The target is an anti-anti-sigma factor from Leptospira.

Target sequence: MVFNEKVYISLKLNDLTLEHEEFRIFLNSFLEKNPTCIVLDFSDIEVISSVSLGVLVSFANRVRSLGINVETVNVSNRLKQILKLVSLDRVFGTL

Starting binder sequence: MEKKELKNFVYDFALFFKEEVEKTGDEKFKDNLRIQIKVMEKLERELGIDFTDLIKEIKEALN

Predicted starting complex, target first:
């Protein structure tokens, strides 16, 4: 039995340009590592499309339904403003 | 962010959750959508951005 405590997903601009379903598959692939926590790393992105953001929310919902924690790191001030605007400041953990 | 850009972003974001609710009926997506109704209503009050038709469709999808 192998346990991974935290699995980091470094979001890249190219990942955010994937089609909706491809992005969903990319994110879900990290669950194969049996994480106890998923950490979404936003260090390379300042802007996000509404669809990509929706896919991330969908992923976070699924991850939490599996009993896995979700955290975020390196969220830019610009992205924080967008997340607060659409009331997502708690969906991805503490900003 | 300009009003037009903000309208399009919020509109498409709410539509994403509406489609997820229609496909799955999942209560978590319904919760997401209820929050977006409040976001849209706030933007109507504060910025005059019109979401009337979408809010009506979303409320019907939640029933």
């Amino acid at each position: 039995m192998v346990f991974n405590e935290k699995v980091y997903i470094s979001l890249k601009l190219n990942d955010l340009t994937l089609e909706h379903e491809e992005f969903r598959i990319f994110l879900n692939s990290f669950l194969e590592k049996n994480p106890t926590c998923i950490v979404l790393d936003f260090s390379d992105i300042e802007v996000i499309s509404s669809v990509s953001l929706g896919v991330l929310v969908s992923f976070a919902n699924r991850v939490r339904s599996l009993g896995i924690n979700v955290e975020t790191v390196n969220v830019s001030n610009r992205l924080k403003q967008i997340l607060k605007l659409v009331s997502l400041d708690r969906v991805f953990g503490t900003l | 962010m300009e009003k037009k850009e903000l309208k399009n972003f919020v509109y498409d974001f709410a539509l994403f959750f509406k489609e997820e609710v229609e496909k799955t009926g999942d209560e978590k997506f319904k919760d997401n959508l209820r929050i977006q109704i409040k976001v849209m209503e706030k933007l109507e009050r504060e910025l005059g951005i019109d979401f009337t038709d979408l809010i009506k469709e979303i409320k019907e999808a939640l029933n």

Nothing here was measured at the bench; the structures and the effects on binding alike come from a predictive model.

We begin with p.Leu43Phe, in helix 2 of the binder, where the leucine only grazes the target's Leu85. The mutation is predicted to impair binding, so the starting design remains the parent sequence, the best so far and the one on which the next variant is built. The phenylalanine does settle against target Leu85, which looks like a sensible hydrophobic pairing, and the contacts do not explain the loss.

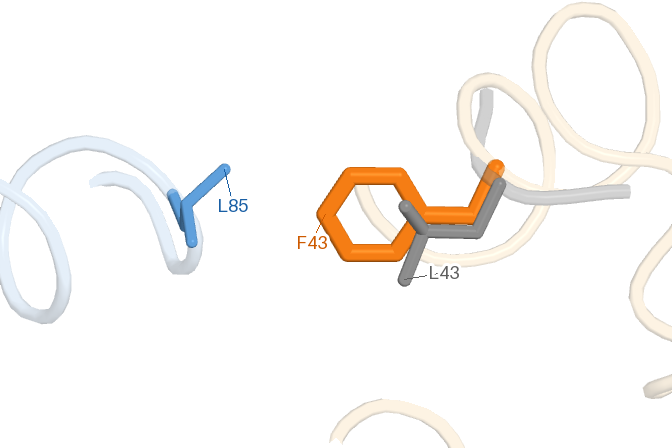
The p.Leu43Phe site beside target Leu85, with the old side chain in gray, the new one in orange and the target's residue in blue. Here and below, any dashes link polar atoms that lie close in one sampled model; the discussion ignores those that don't recur across predictions.

Next is p.Phe9Thr + p.Lys28Phe. Binder Phe9, in helix 1, lies against the target's Ser49, Ser50, Leu53, Ile82 and Val86, while binder Lys28, in helix 2, rests on target Asn61. By the model, this variant is much less likely to bind, and it is set aside. It cannot be placed on the target with confidence, so there are no new contacts to read. A small, polar threonine probably cannot fill the largely hydrophobic site that the ring occupies, although the mutation at position 28 may contribute too.

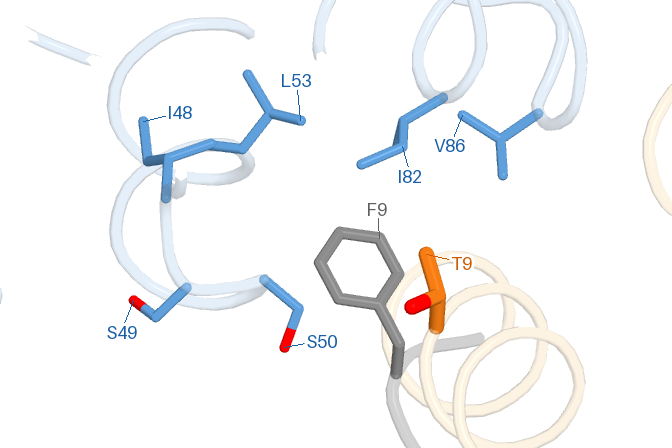
The p.Phe9Thr mutation with target Ile48, Ser49, Ser50, Leu53, Ile82 and Val86.

In p.Ile35Ser, the residue replaced is a helix 2 isoleucine that brushes the target's Val86 and Ser87. Predicted binding is about the same, and the parent sequence is kept. The serine makes only a glancing contact with target Ser87. Since a hydrophobic side chain can be traded for a small polar one at no clear cost, this position seems to lie at the margin of the interface.

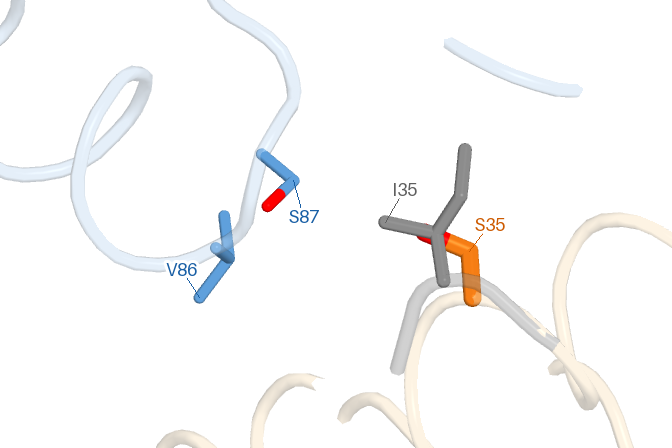
The p.Ile35Ser mutation next to target Val86 and Ser87.

The variant p.Phe9Thr + p.Phe29Val again replaces the ring that sits among target Leu53, Ile82 and Val86, this time along with a helix 2 phenylalanine that touches target Ser58. The pair is predicted to impair binding severely and is not carried forward. Again no reliable complex emerges. Thr9 is common to this variant and the earlier pair, which points toward the loss of binder Phe9 as the cause, though neither tests it alone.

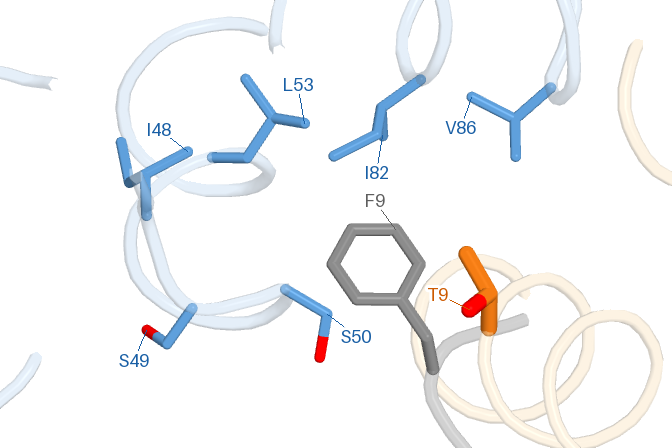
Binder position 9 in p.Phe9Thr, shown with target residues including Ser49, Ser50, Leu53, Ile82 and Val86.

With p.Phe16Ile + p.Ile35Gln we move further along helix 1, where binder Phe16 covers the target's His20, Gly54, Val55 and Ser58; Ile35 has its light contact with target Val86 and Ser87. The model makes binding far less likely, and the parent sequence stands. Ile16 reaches target Val51 and Gly54 but gives up the ring's other partners. Gln35 lies against target Ser87 and hydrogen bonds to its backbone, while binder Phe13 trades target Ser50 and Val86 for Val57. A glycine leaves a flat patch on a helix, and I suspect that an aromatic ring covers target Gly54 and its surroundings better than a branched chain can. The new hydrogen bond does not rescue the pair.

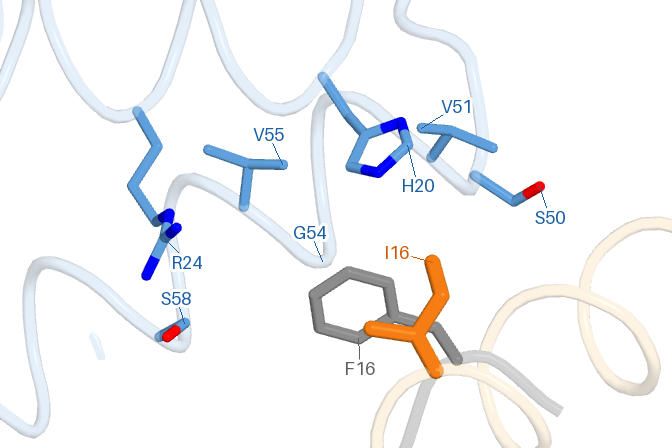
The p.Phe16Ile mutation with target His20, Val51, Gly54, Val55 and Ser58 among the residues drawn.

The mutation p.Ile35Arg puts a long, charged side chain where the isoleucine skims target Val86 and Ser87. The variant is about as likely to bind as the parent sequence, by the model, and is not adopted. Arg35 only just reaches the target's Ser87 and Val91. That side chains as different as serine and arginine are both tolerated suggests the position is fairly open to solvent.

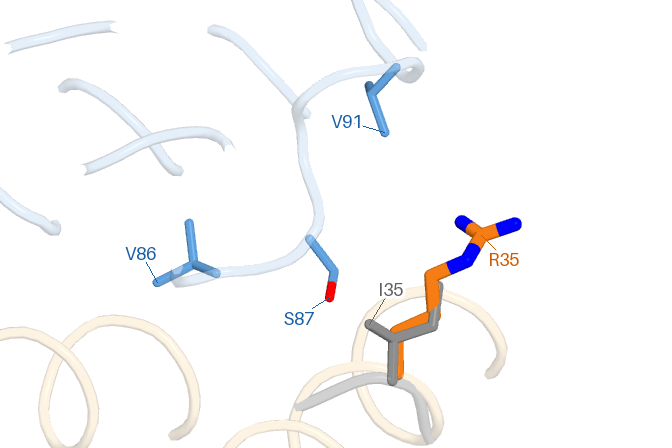
The p.Ile35Arg mutation near target Val86, Ser87 and Val91.

In p.Phe16Arg + p.Phe29Tyr, the ring over target Gly54 and Val55 becomes an arginine, and the ring on target Ser58 gains a hydroxyl. Together they are predicted to impair binding greatly, and both are dropped. The model finds no convincing arrangement of the two chains. Burying a charge against a mostly nonpolar patch would be costly, which makes Arg16 the likelier cause, but Tyr29 cannot be cleared.

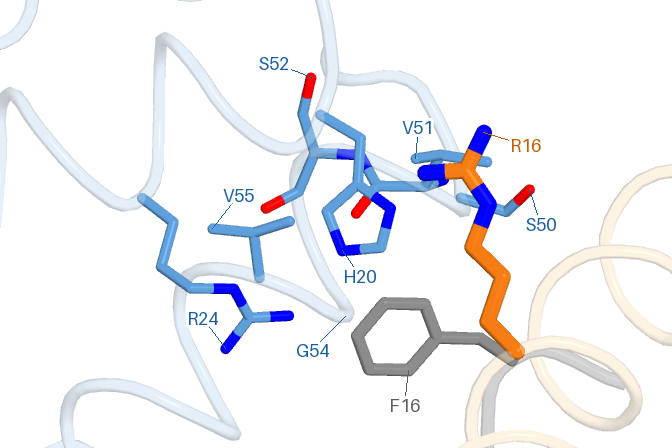
The p.Phe16Arg mutation, with the variant laid onto the parent sequence's pose, near target His20, Arg24, Val51, Gly54 and Val55.

The pair p.Phe16Leu + p.Val39Leu keeps both positions hydrophobic. Binder Phe16 spans target His20, Gly54, Val55 and Ser58, and binder Val39, in helix 2, sits on target Val86. Binding becomes much less likely in the model, so the parent sequence is unchanged. With no trustworthy complex to inspect, I can only infer that shape matters as well as hydrophobicity: leucine may cover too little at position 16, take up too much room at 39, or both.

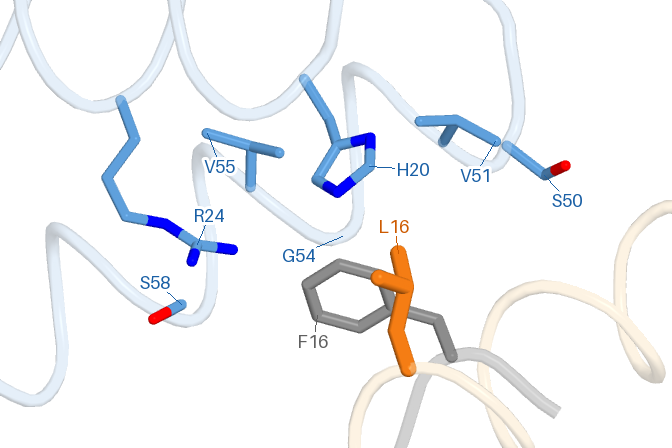
The p.Phe16Leu mutation with nearby target residues, including His20, Gly54, Val55 and Ser58.

The single mutation p.Phe16Gln replaces the same ring over target Gly54 and its neighbors. It is predicted to impair binding sharply and is discarded. Here too the binder's position is left uncertain, but this time the loss belongs to position 16 alone. A flexible, polar amide is presumably a poor substitute for a broad nonpolar face laid on the target's helix.

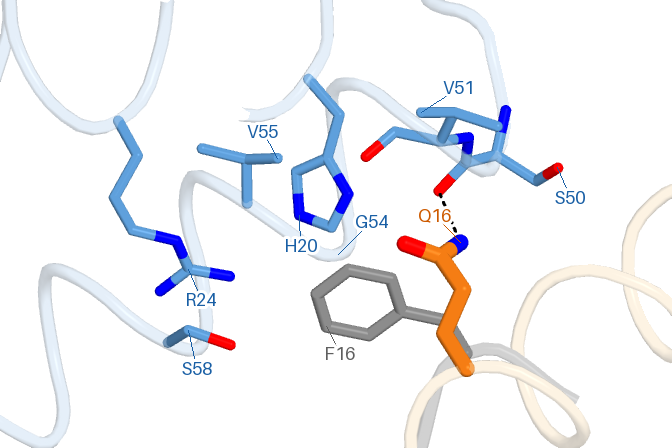
The p.Phe16Gln mutation with target His20, Arg24, Ser50, Val51, Gly54, Val55 and Ser58.

About a turn away in helix 1, p.Phe13Leu alters a ring that contacts the target's Ser50, Leu53, Gly54, Val86 and Leu88. This mutation is predicted to improve binding, and the variant becomes the parent sequence. Leu13 keeps target Ser50, Val86 and Leu88 while letting go of Leu53 and Gly54. The phenylalanine may have been too bulky between binder Phe9 and Phe16, with leucine letting the helix seat more comfortably while keeping the site hydrophobic.

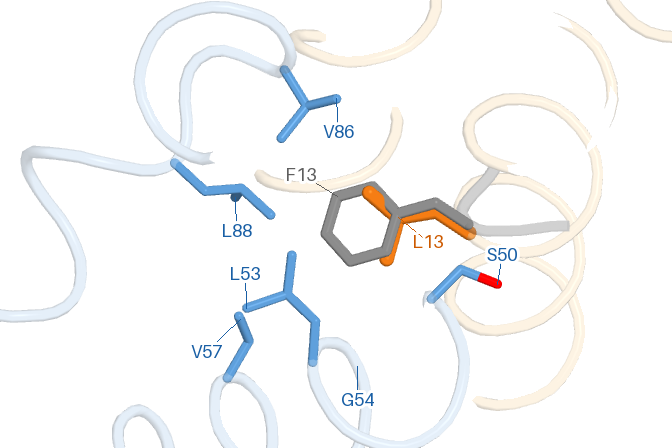
The p.Phe13Leu mutation among target Ser50, Leu53, Gly54, Val57, Val86 and Leu88.

On this background comes p.Met1Ser + p.Phe16Leu. Met1, in the binder's N-terminal loop, now only grazes target Ile82, and Phe16 lies on target Gly54, Val55 and Ser58. By the model the variant is far less likely to bind, and neither mutation is kept. Ser1 has no stable partner on the target, Leu16 touches just target Val51, and binder Leu13 picks up target Leu53. Because the methionine was doing so little, uncovering the patch around target Gly54 is the more plausible cause, in line with the other substitutions at position 16.

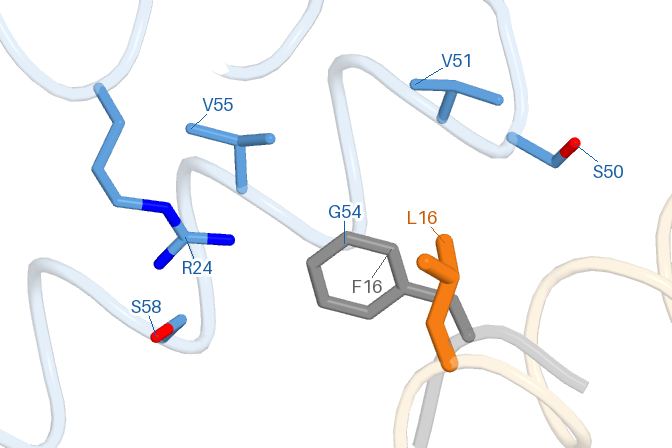
The p.Phe16Leu mutation beside target Arg24, Ser50, Val51, Gly54, Val55 and Ser58.

Both mutations in p.Gln36Met + p.Leu43Tyr fall in helix 2. Gln36 hydrogen bonds to the backbone of target Val86, whereas Leu43 has no lasting contact in the current parent sequence. The combination is predicted to improve binding, and both mutations are carried forward. Met36 gives up the hydrogen bond to lie against target Val86 and Leu88, and Tyr43 forms one with the backbone of target Leu85. Binder Met1 also takes over from binder Leu6 against target Leu85, and binder Ile35 closes on target Ser87. Methionine plausibly suits its nonpolar neighbors, and tyrosine offers a hydroxyl that the earlier phenylalanine at 43 lacked, but the gain cannot be assigned to either alone.

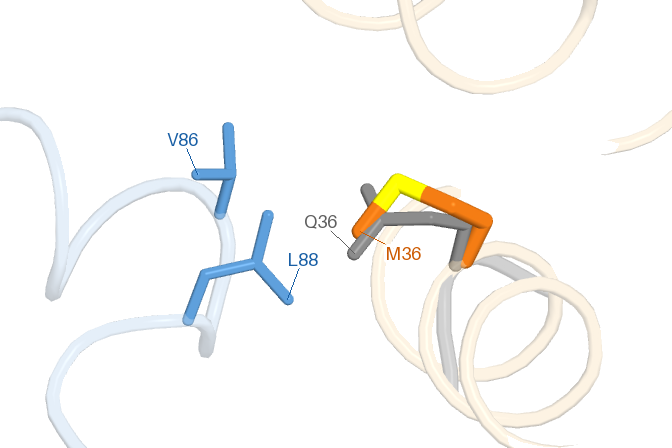
The p.Gln36Met mutation with target Val86 and Leu88.

Back in the N-terminal loop, p.Glu2Thr replaces a glutamate that makes no consistent contact with the target. The prediction for binding hardly moves, and the parent sequence keeps Glu2. The threonine finds no partner either. Binder Met1 loses its contact with target Leu85, which suggests that this contact is worth little.

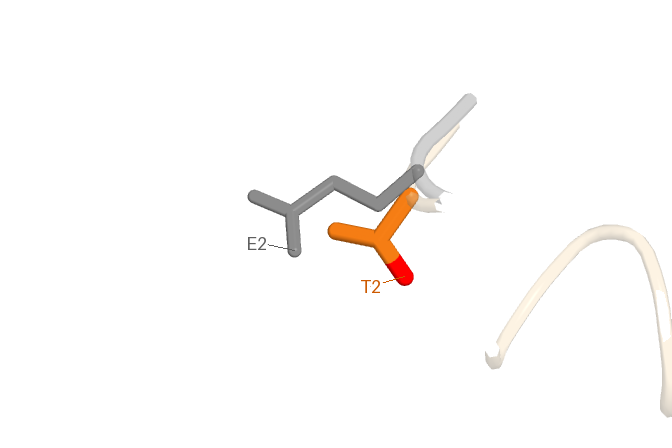
The p.Glu2Thr mutation, with no target residue near enough to draw.

The variant p.Phe29Leu + p.Ile58Ser changes the helix 2 ring resting on target Ser58, together with the binder's own Ile58, a helix 3 residue that does not engage the target. The model finds it more likely to bind, and it becomes the parent sequence. Leu29 still rests on target Ser58, and the binder's new serine stays out of the interface. The contacts therefore offer no explanation; a subtle change in how the binder's helices fit together is possible, from either mutation.

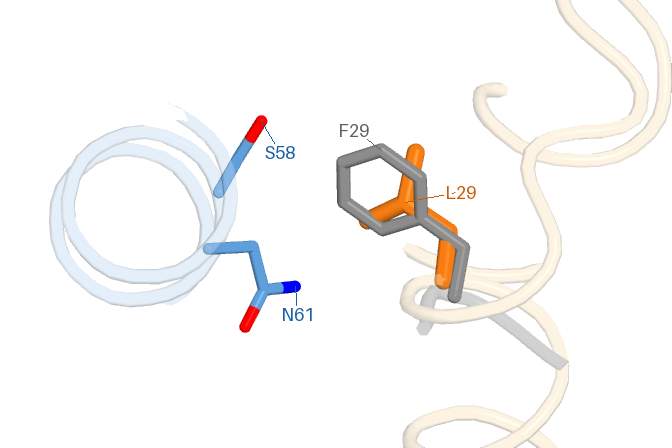
The p.Phe29Leu mutation next to target Ser58 and Asn61.

In p.Leu13Thr + p.Val39His, two hydrophobic binder residues become polar. Leu13 touches target Ser50 and Val86, and Val39 meets the same Val86 from helix 2. These mutations are predicted to impair binding heavily and are not retained. Thr13 hydrogen bonds to target Ser50, while His39 lies against target Val86 and Ser87 and hydrogen bonds to Ser87 and the Leu85 backbone. Binder Met36 regains target Val86, a contact absent from the current parent sequence, but binder Phe9 loses target Ser49 and binder Ile35 loses target Ser87. The new hydrogen bonds probably do not repay the cost of stripping water from polar groups and weakening the hydrophobic cluster.

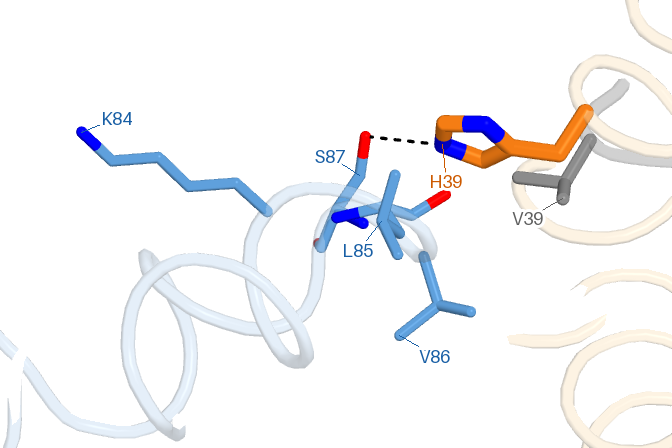
The p.Val39His mutation with target Lys84, Leu85, Val86 and Ser87.

The pair p.Ile35Val + p.Val39Tyr shortens the helix 2 residue lying on target Ser87 and enlarges the one on target Val86. Binding is much less likely by the model, and the parent sequence holds. Val35 merely brushes those two residues, whereas Tyr39 spreads over target Leu85, Val86 and Ser87 and hydrogen bonds to the serine. Binder Met36 again picks up target Val86. In helix 1, however, Phe9, Leu13 and Phe17 lose target Ser49, Val86 and Leu88 respectively, and binder Glu20 comes close to the like charge of target Glu21. Given the earlier tolerance at position 35, my reading is that the tyrosine acts as a wedge and shifts helix 1.

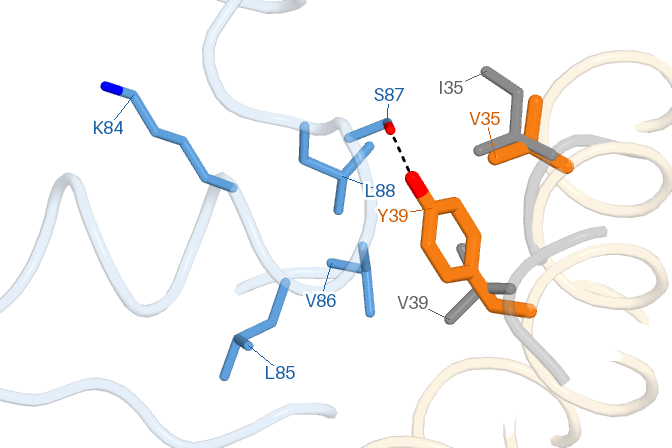
The mutations p.Ile35Val + p.Val39Tyr with target Lys84, Leu85, Val86, Ser87 and Leu88.

The best design overall carries p.Phe13Leu + p.Phe29Leu + p.Gln36Met + p.Leu43Tyr + p.Ile58Ser. By the model it is far more likely to bind than the starting design, and its interface is predicted with confidence.

Final binder sequence: MEKKELKNFVYDLALFFKEEVEKTGDEKLKDNLRIMIKVMEKYERELGIDFTDLIKESKEALN

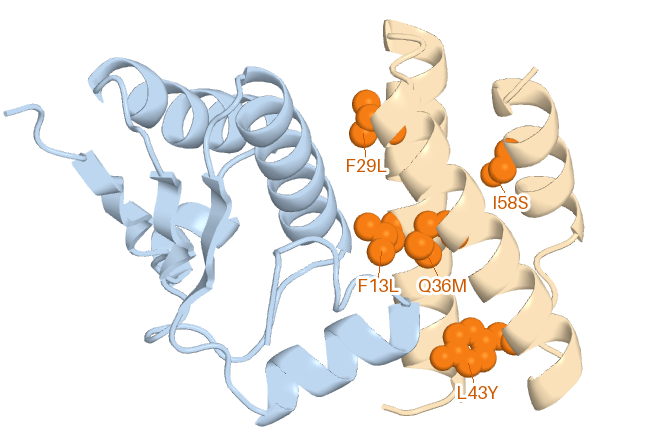
The whole final complex, with the target in pale blue, the binder in pale orange and the side chains that differ from the start as orange spheres.

For this target, the predictions favor a hydrophobic helix face laid across the target's helix from Ser50 to Ser58 and its stretch from Ile82 to Leu88. They favor phenylalanine at binder position 16, over target Gly54 and Val55, and probably at 9, against target Leu53, Ile82 and Val86. Between these, leucine is preferred to phenylalanine at 13. Binder Phe17 adds to that face, with a salt bridge from binder Glu20 to target Arg24 and a hydrogen bond from binder Asn32 to target Asn61 nearby, although none of these was varied.

On helix 2, the model favors a compact valine at 39 against target Val86, and Met36 together with a Tyr43 that reaches the backbone of target Leu85, though Met36 has no steady contact in the final complex. Leucine serves at 29, adopted jointly with serine at binder position 58, and positions 2 and 35 tolerate the single substitutions tried. The predictions argue against replacing the rings at 9 and 16 and, on the evidence of paired mutations, against a polar residue at 13 or a larger one at 39, even when it brings new hydrogen bonds.